# Reading side-chain swaps in a minibinder against a chagasin-domain protein

The target, a proteinase inhibitor I42 chagasin domain-containing protein from Methanofollis: MKAWICLFLMAAAITAGCTGAPESVTVGVEENGTEVAVALGGQVTIRLPEDPSTGDEWQTDLSDGLVVVDERRTPGWREWTVEAFEPGTHRFSAYLTGRFDPPSSAEEWYTISLRFVG

The starting binder, 93 residues long: GERYEVEILDVELVSAEGDKRYFKVTERVRASDGRVVEVEAAWKVRRRGDRLVAKYTHGADDELYAPARPRGRLARIEAERALESDPRVAAAL

Folding the sequences together gives this model.
């Protein structure tokens, strides 16, 4: 495959256009395992596919500096909006399991590094 | 604005991974208008120095706690505070 496909995955934040990092960004499965920049005081929305009929749901595992300020379910999707109170790199992780199952039982994981730039 | 009181009714350790403990927590959530619900939620707790840090991992489905609503967020914040001072949680860490 051509290198452009990798560039598109890394270009999730190309819509920013502002000086420095954007104030808001939406990410999903294409950004899994990557790092995305956002302005300190800004918001990141993580949107992942979720099919509750399977009995599995995303369980979040956030670094201490992240806070979930909104969470939404729509048909086929789960969304979280997060903020950080401190600059630096914070981690949003999630694992797909049955409700109240331990993380070690999950076969699907999502991890994204969120760099909040002050 | 809206205020919530959260009482931690039960704490069940589900798993431990390194410095993290994963719990199923039963909570009683009381709104300032007198509505009361009991909900189950999943939480991750770890020790940072002499304090506990609780983070919600999976939401309850009740209207007072529903993740997509301002009420749910406020009740979650109160539950976080209650868990961070709960001796049953501290004993598992």
């Amino acid at each position: 495959m051509k290198a452009w496909i990798c560039l598109f995955l890394m270009a999730a934040a190309i819509t920013a256009g502002c000086t420095g990092a954007p104030e808001s960004v939406t990410v999903g499965v294409e950004e899994n395992g990557t790092e995305v920049a956002v302005a300190l005081g800004g918001q990141v929305t993580i949107r992942l596919p979720e099919d509750p009929s399977t009995g599995d749901e995303w369980q979040t595992d956030l670094s201490d500096g992240l806070v979930v300020v909104d969470e939404r379910r729509t048909p086929g999707w789960r969304e979280w909006t997060v903020e950080a109170f401190e600059p630096g790199t914070h981690r949003f992780s999630a694992y797909l399991t049955g409700r109240f199952d331990p993380p070690s039982s999950a076969e699907e994981w999502y991890t994204i590094s969120l760099r909040f730039v002050g | 604005g809206e205020r919530y009181e959260v009482e931690i009714l039960d704490v069940e350790l589900v798993s431990a991974e390194g410095d993290k403990r994963y719990f199923k927590v039963t909570e009683r959530v009381r709104a300032s208008d007198g509505r009361v619900v009991e909900v189950e939620a999943a939480w991750k707790v770890r020790r940072r120095g002499d304090r506990l840090v609780a983070k919600y991992t999976h939401g309850a489905d009740d209207e007072l706690y529903a993740p997509a609503r301002p009420r749910g967020r406020l009740a979650r914040i109160e539950a976080e505070r209650a868990l961070e001072s709960d001796p049953r949680v501290a004993a598992a860490l």

The site spans target strands carrying Q59, T60, D61, L62, V69 and E71, and target loops carrying D64 and the stretch from R99 to P102, with P103 in an adjoining helix. All structures and binding effects here come from computation, not measurement. Each mutant is compared with the parent, the best design up to that point.

## 1. V14E

Problem: True or false: V14E is predicted to outperform the parent in binding.

Solution: False, it is predicted to underperform. V14, on binder strand 1, rests against target P102, and the mutant has no reliable placement. A charged group probably suits the nonpolar proline ring poorly.

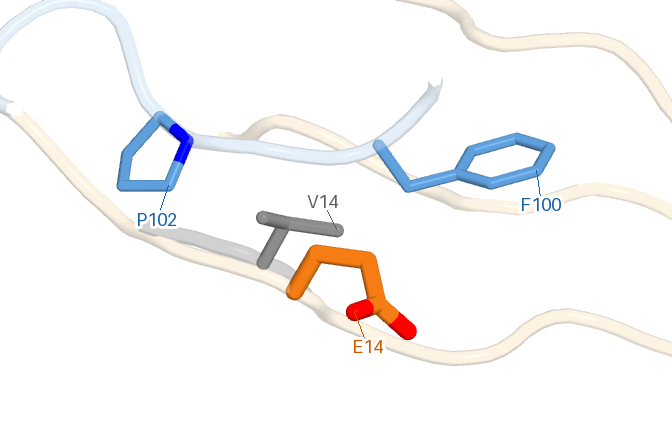
V14E near target F100 and P102, with the old side chain gray, the new one orange and target residues blue. Each close-up shows one of several predicted models, with close polar atoms joined by dashes; only those that persist from model to model count as bonds in the text.

## 2. K55Q

Problem: Is K55Q modelled as a stronger binder than the parent, or a weaker one?

Solution: A stronger one, by prediction, and it becomes the parent. On binder strand 4, K55 hydrogen-bonds to the backbone of target D64 and L66. Q55 instead lies against target L62 and bonds to its backbone, while binder H58 loses its bond to target Q59. The shorter, neutral amide may fit this stretch of backbone better.

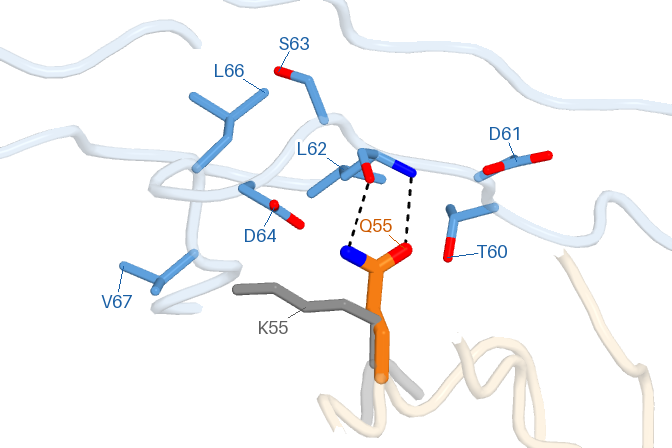
K55Q with target L62, D64 and L66.

## 3. Y22A

Problem: If the binder carries Y22A, does predicted binding strengthen?

Solution: No, it is expected to weaken greatly. Y22, on binder strand 2, hydrogen-bonds to target D61 and leans on target P103. Alanine has neither hydroxyl nor ring, which likely explains why the mutant finds no convincing position.

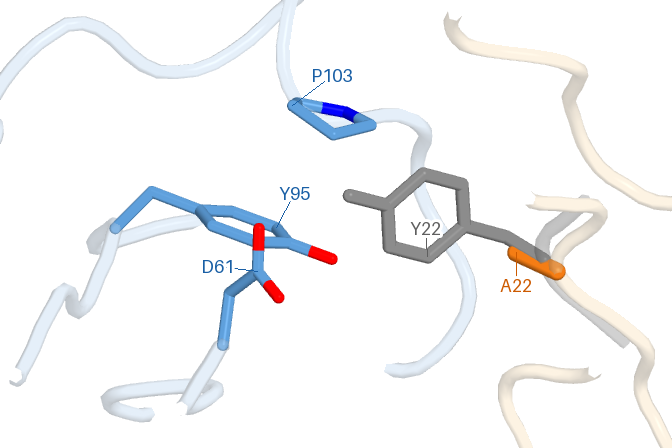
Y22A with target D61, Y95 and P103.

## 4. T57L

Problem: Judge T57L: does computed binding drop?

Solution: Yes, the predicted drop is steep. T57, on binder strand 4, pairs backbone to backbone with target T60, and the mutant cannot be placed with confidence. Threonine branches at its beta carbon, which favors strand geometry, so leucine may support the pairing less well.

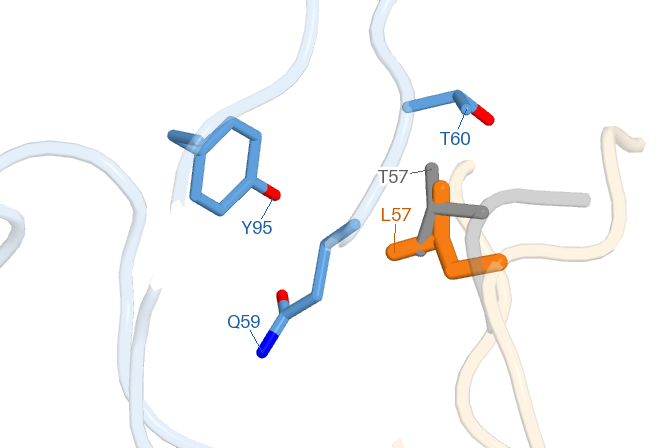
T57L with target Q59, T60 and Y95.

## 5. V14I/K44F

Problem: What is the expected affinity change for V14I/K44F?

Solution: A predicted increase, and both swaps carry forward. Binder I14 settles against target P102, which valine only grazes in this parent. On binder strand 3, F44 gives up lysine's salt bridge to target D61 but lies against both D61 and P103. Binder Y22 also gains contact with target P102 and a hydrogen bond to target Q59. Better cover of the prolines may help, though neither swap can be credited alone.

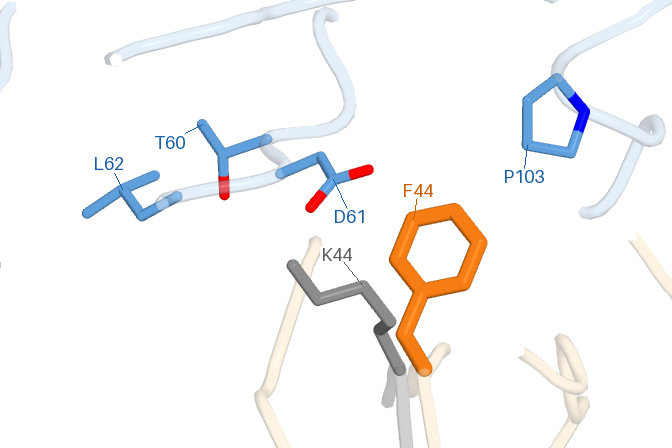
K44F with target T60, D61, L62 and P103.

## 6. Q55Y

Problem: True or false: Q55Y is expected to bind better than the parent.

Solution: False, it is expected to bind far worse. Binder Y55 touches target T60, D61 and L62 and hydrogen-bonds to T60, but the bond to the L62 backbone disappears. So does the salt bridge from binder R76 to target E71. The ring's broader contact apparently cannot repay these losses.

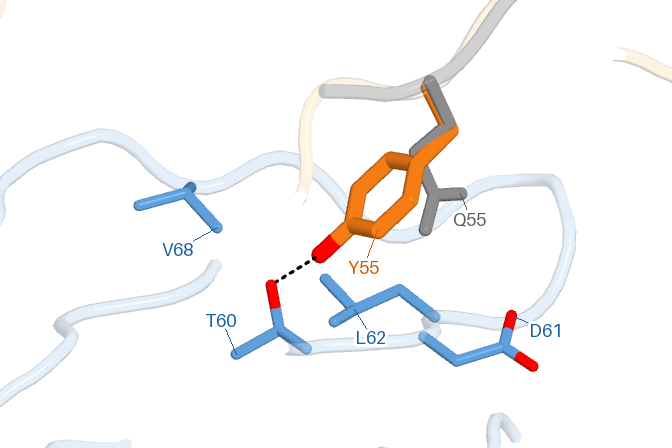
Q55Y with target T60, D61, L62 and V68.

## 7. A42W

Problem: Which better describes A42W in prediction: stronger than the parent, or weaker?

Solution: Much weaker, as modelled. A42, on binder strand 3, sits against target F100, and the mutant yields no trustworthy complex. Tryptophan probably overfills a space suited to a methyl group.

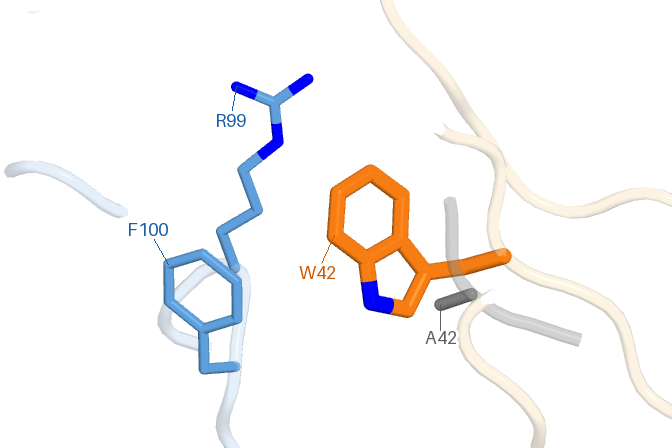
A42W with target R99 and F100.

## 8. K24M/H58I

Problem: With K24M/H58I, does modelled binding get stronger?

Solution: No, it is predicted to weaken sharply. K24, on binder strand 2, contacts target F100, while H58, on binder strand 4, meets target E57, Q59 and R99. The mutant's placement is uncertain. Isoleucine may be ill suited to those polar neighbors, but the swaps' effects cannot be separated.

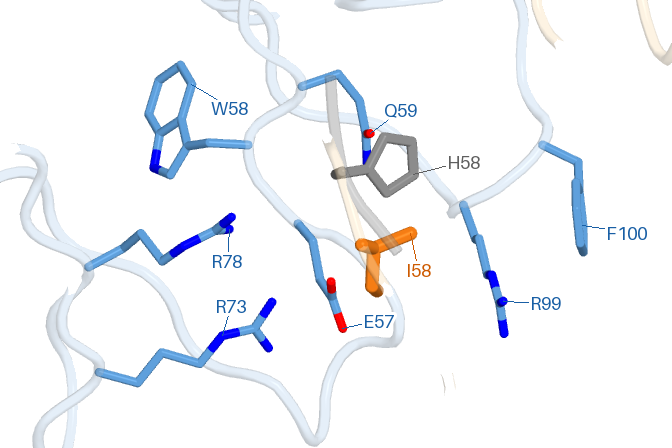
H58I with target E57, Q59 and R99.

## 9. A68F

Problem: Judge A68F: does predicted binding fall?

Solution: No, it is expected to hold steady, and the parent stays. Binder A68, in a loop, only brushes target V69 and D70, and F68 finds no lasting contact. The binder shifts, gaining a salt bridge from its E63 to target R73 and losing the one from its R76 to target E71. These changes may cancel.

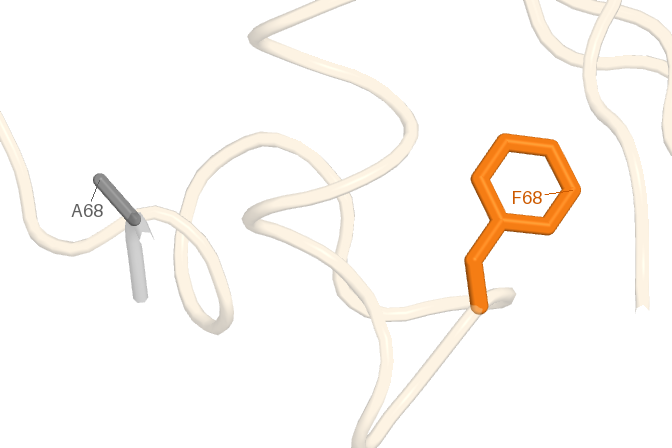
A68F, with the old binder laid onto the new pose and no target residue close enough to draw.

## 10. K24L

Problem: What affinity change is expected for K24L?

Solution: A predicted decrease. Binder L24 touches target F100 just as lysine does, and binder H58 gains contact with that ring too. The contacts do not explain the loss.

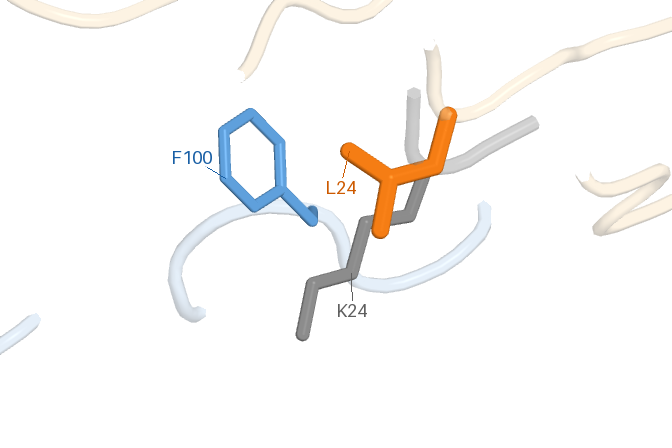
K24L with target F100.

## 11. H58N

Problem: True or false: H58N beats the parent in computed binding.

Solution: True, by a large predicted margin, and it becomes the parent. Binder H58 merely rests against target E57, Q59 and R99, whereas N58 hydrogen-bonds to target E57, Q59, R73 and R78. Binder G59 and D61 also engage target R73, and binder Y22 trades contact with target P102 for a bond to the backbone of target R99. A compact amide both donates and accepts hydrogen bonds, which plausibly suits this patch of mixed charges.

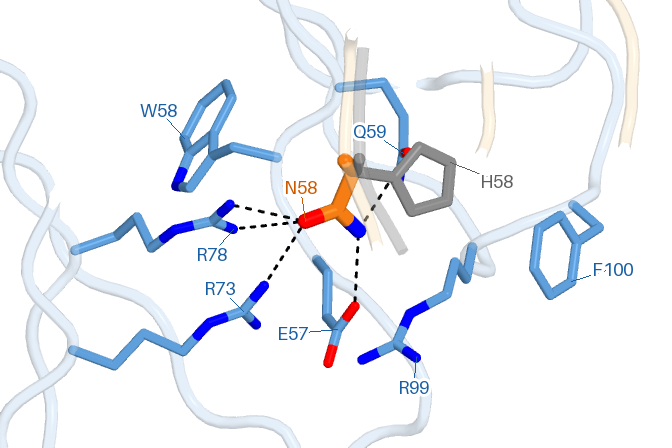
H58N with target E57, Q59, R73, R78 and R99.

## 12. E40V/T57H

Problem: Is E40V/T57H predicted to be a stronger binder than the parent, or a weaker one?

Solution: A far weaker one, as computed. Position 40, on binder strand 3, still touches target F100. Binder H57 hydrogen-bonds to target Y95 and the backbone of T60, but the backbone-to-backbone pairing is gone, as is binder Y22's bond to target Q59. Lost pairing is a plausible cause, although E40V may contribute.

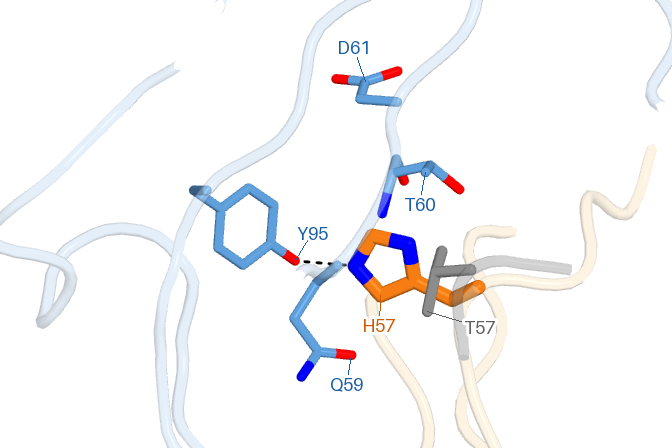
T57H with target Q59, T60, D61 and Y95.

## 13. R48K/T57I

Problem: If the binder carries R48K/T57I, is binding expected to strengthen?

Solution: No, predicted binding stays about the same, and neither swap is kept. K48, on binder strand 3, preserves the salt bridge to target D64, and binder I57 preserves the backbone pairing with target T60. Elsewhere, binder I14 and E17 gain contacts while Y22 and F44 lose some. Isoleucine is beta-branched like threonine, which may be why it appears better tolerated than leucine or histidine.

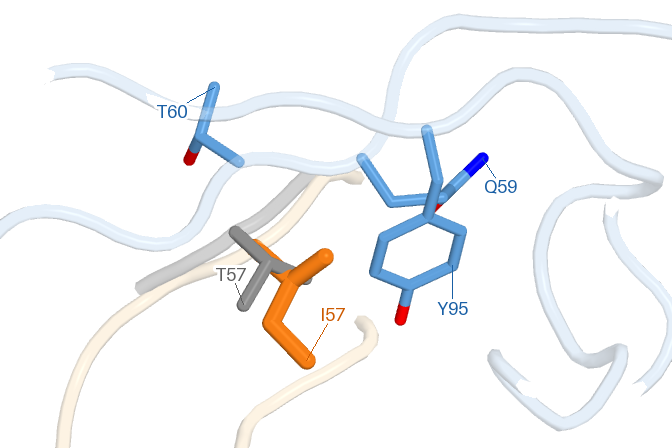
T57I with target Q59, T60 and Y95.

## 14. A68T

Problem: Judge A68T: does modelled binding drop?

Solution: No, it is predicted to stay level, so the parent stands. Either side chain at binder position 68 only skims target D70 and E71, suggesting that this loop position contributes little.

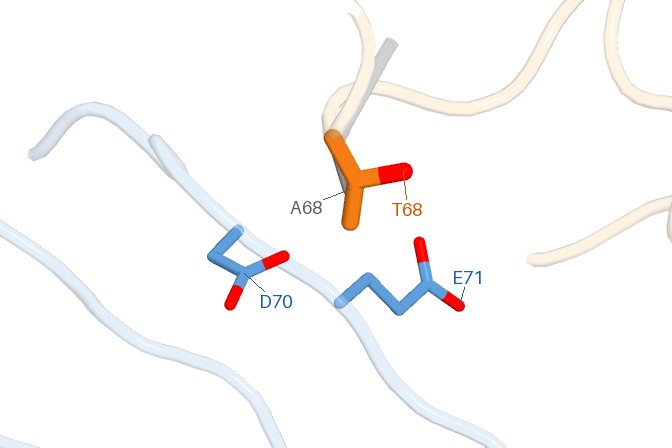
A68T with target D70 and E71.

## 15. F44Y

Problem: What is the expected affinity change for F44Y?

Solution: Little or none is predicted, and binder F44 stays. Both rings lie against target D61 and P103, and the added hydroxyl makes no hydrogen bond to the target. New contacts from binder S15 and P67 bring no evident gain.

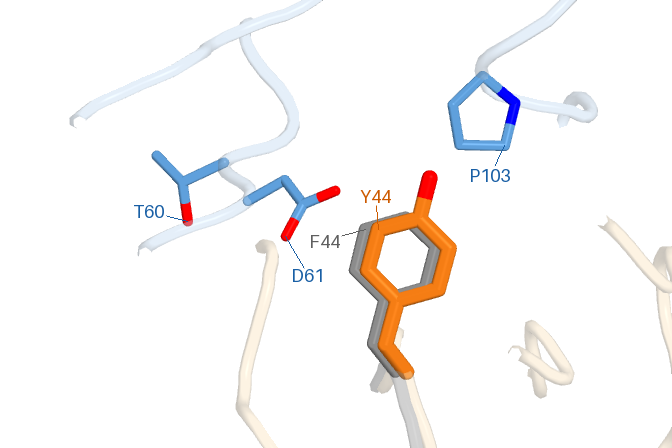
F44Y with target T60, D61 and P103.

## 16. E40Q

Problem: True or false: E40Q is predicted to bind more tightly than the parent.

Solution: False, the prediction is a tie, and the parent is kept. Binder Q40 meets target F100 as glutamate does, so the charge seems unimportant here.

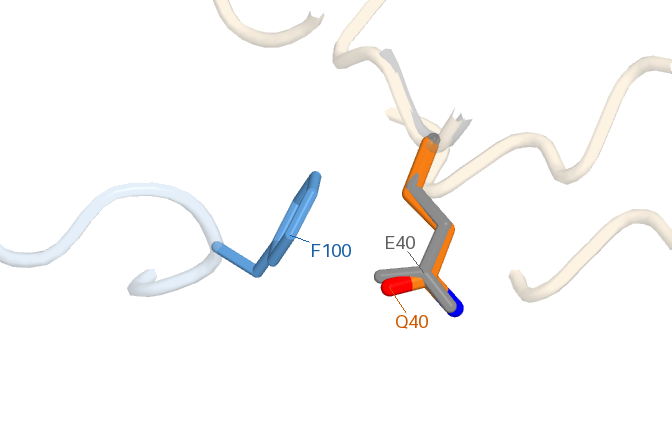
E40Q with target F100.

## What the predictions favor

The best design overall carries V14I/K44F/K55Q/H58N and is predicted to bind far better than the start.

Its sequence: GERYEVEILDVELISAEGDKRYFKVTERVRASDGRVVEVEAAWFVRRRGDRLVAQYTNGADDELYAPARPRGRLARIEAERALESDPRVAAAL

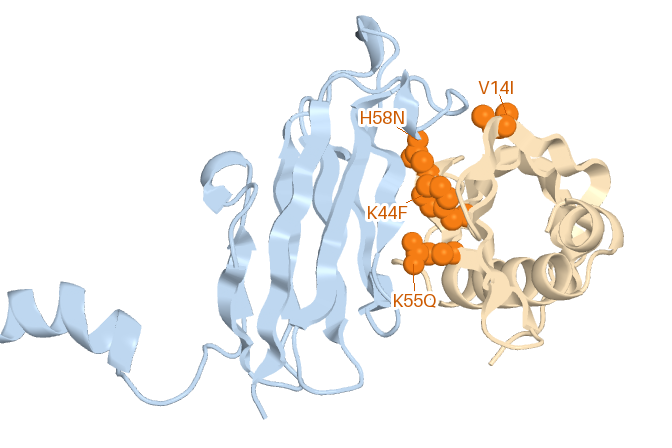
The whole final complex, with the target pale blue, the binder pale orange and side chains that differ from the start as orange spheres.

Along binder strand 4, the predictions favor backbone pairing and well-placed amides. That means a beta-branched residue at 57 opposite target T60, glutamine at 55 for the backbone of target L62, and asparagine at 58 among target E57, Q59, R73 and R78.

Around target F100, P102 and P103, they favor a binder with a nonpolar residue at 14, tyrosine at 22, lysine at 24, a small residue at 42 and either phenylalanine or tyrosine at 44. In the best design, binder K20, R46, R48 and R76 add salt bridges to the acidic target residues D61, D64 and E71. Binder position 68 tolerates both swaps tried, and position 40 accepts glutamine.

The predictions argue against glutamate at binder position 14, alanine at 22, leucine at 24, large rings at 42 or 55, and any swap at 57 that disturbs the backbone pairing.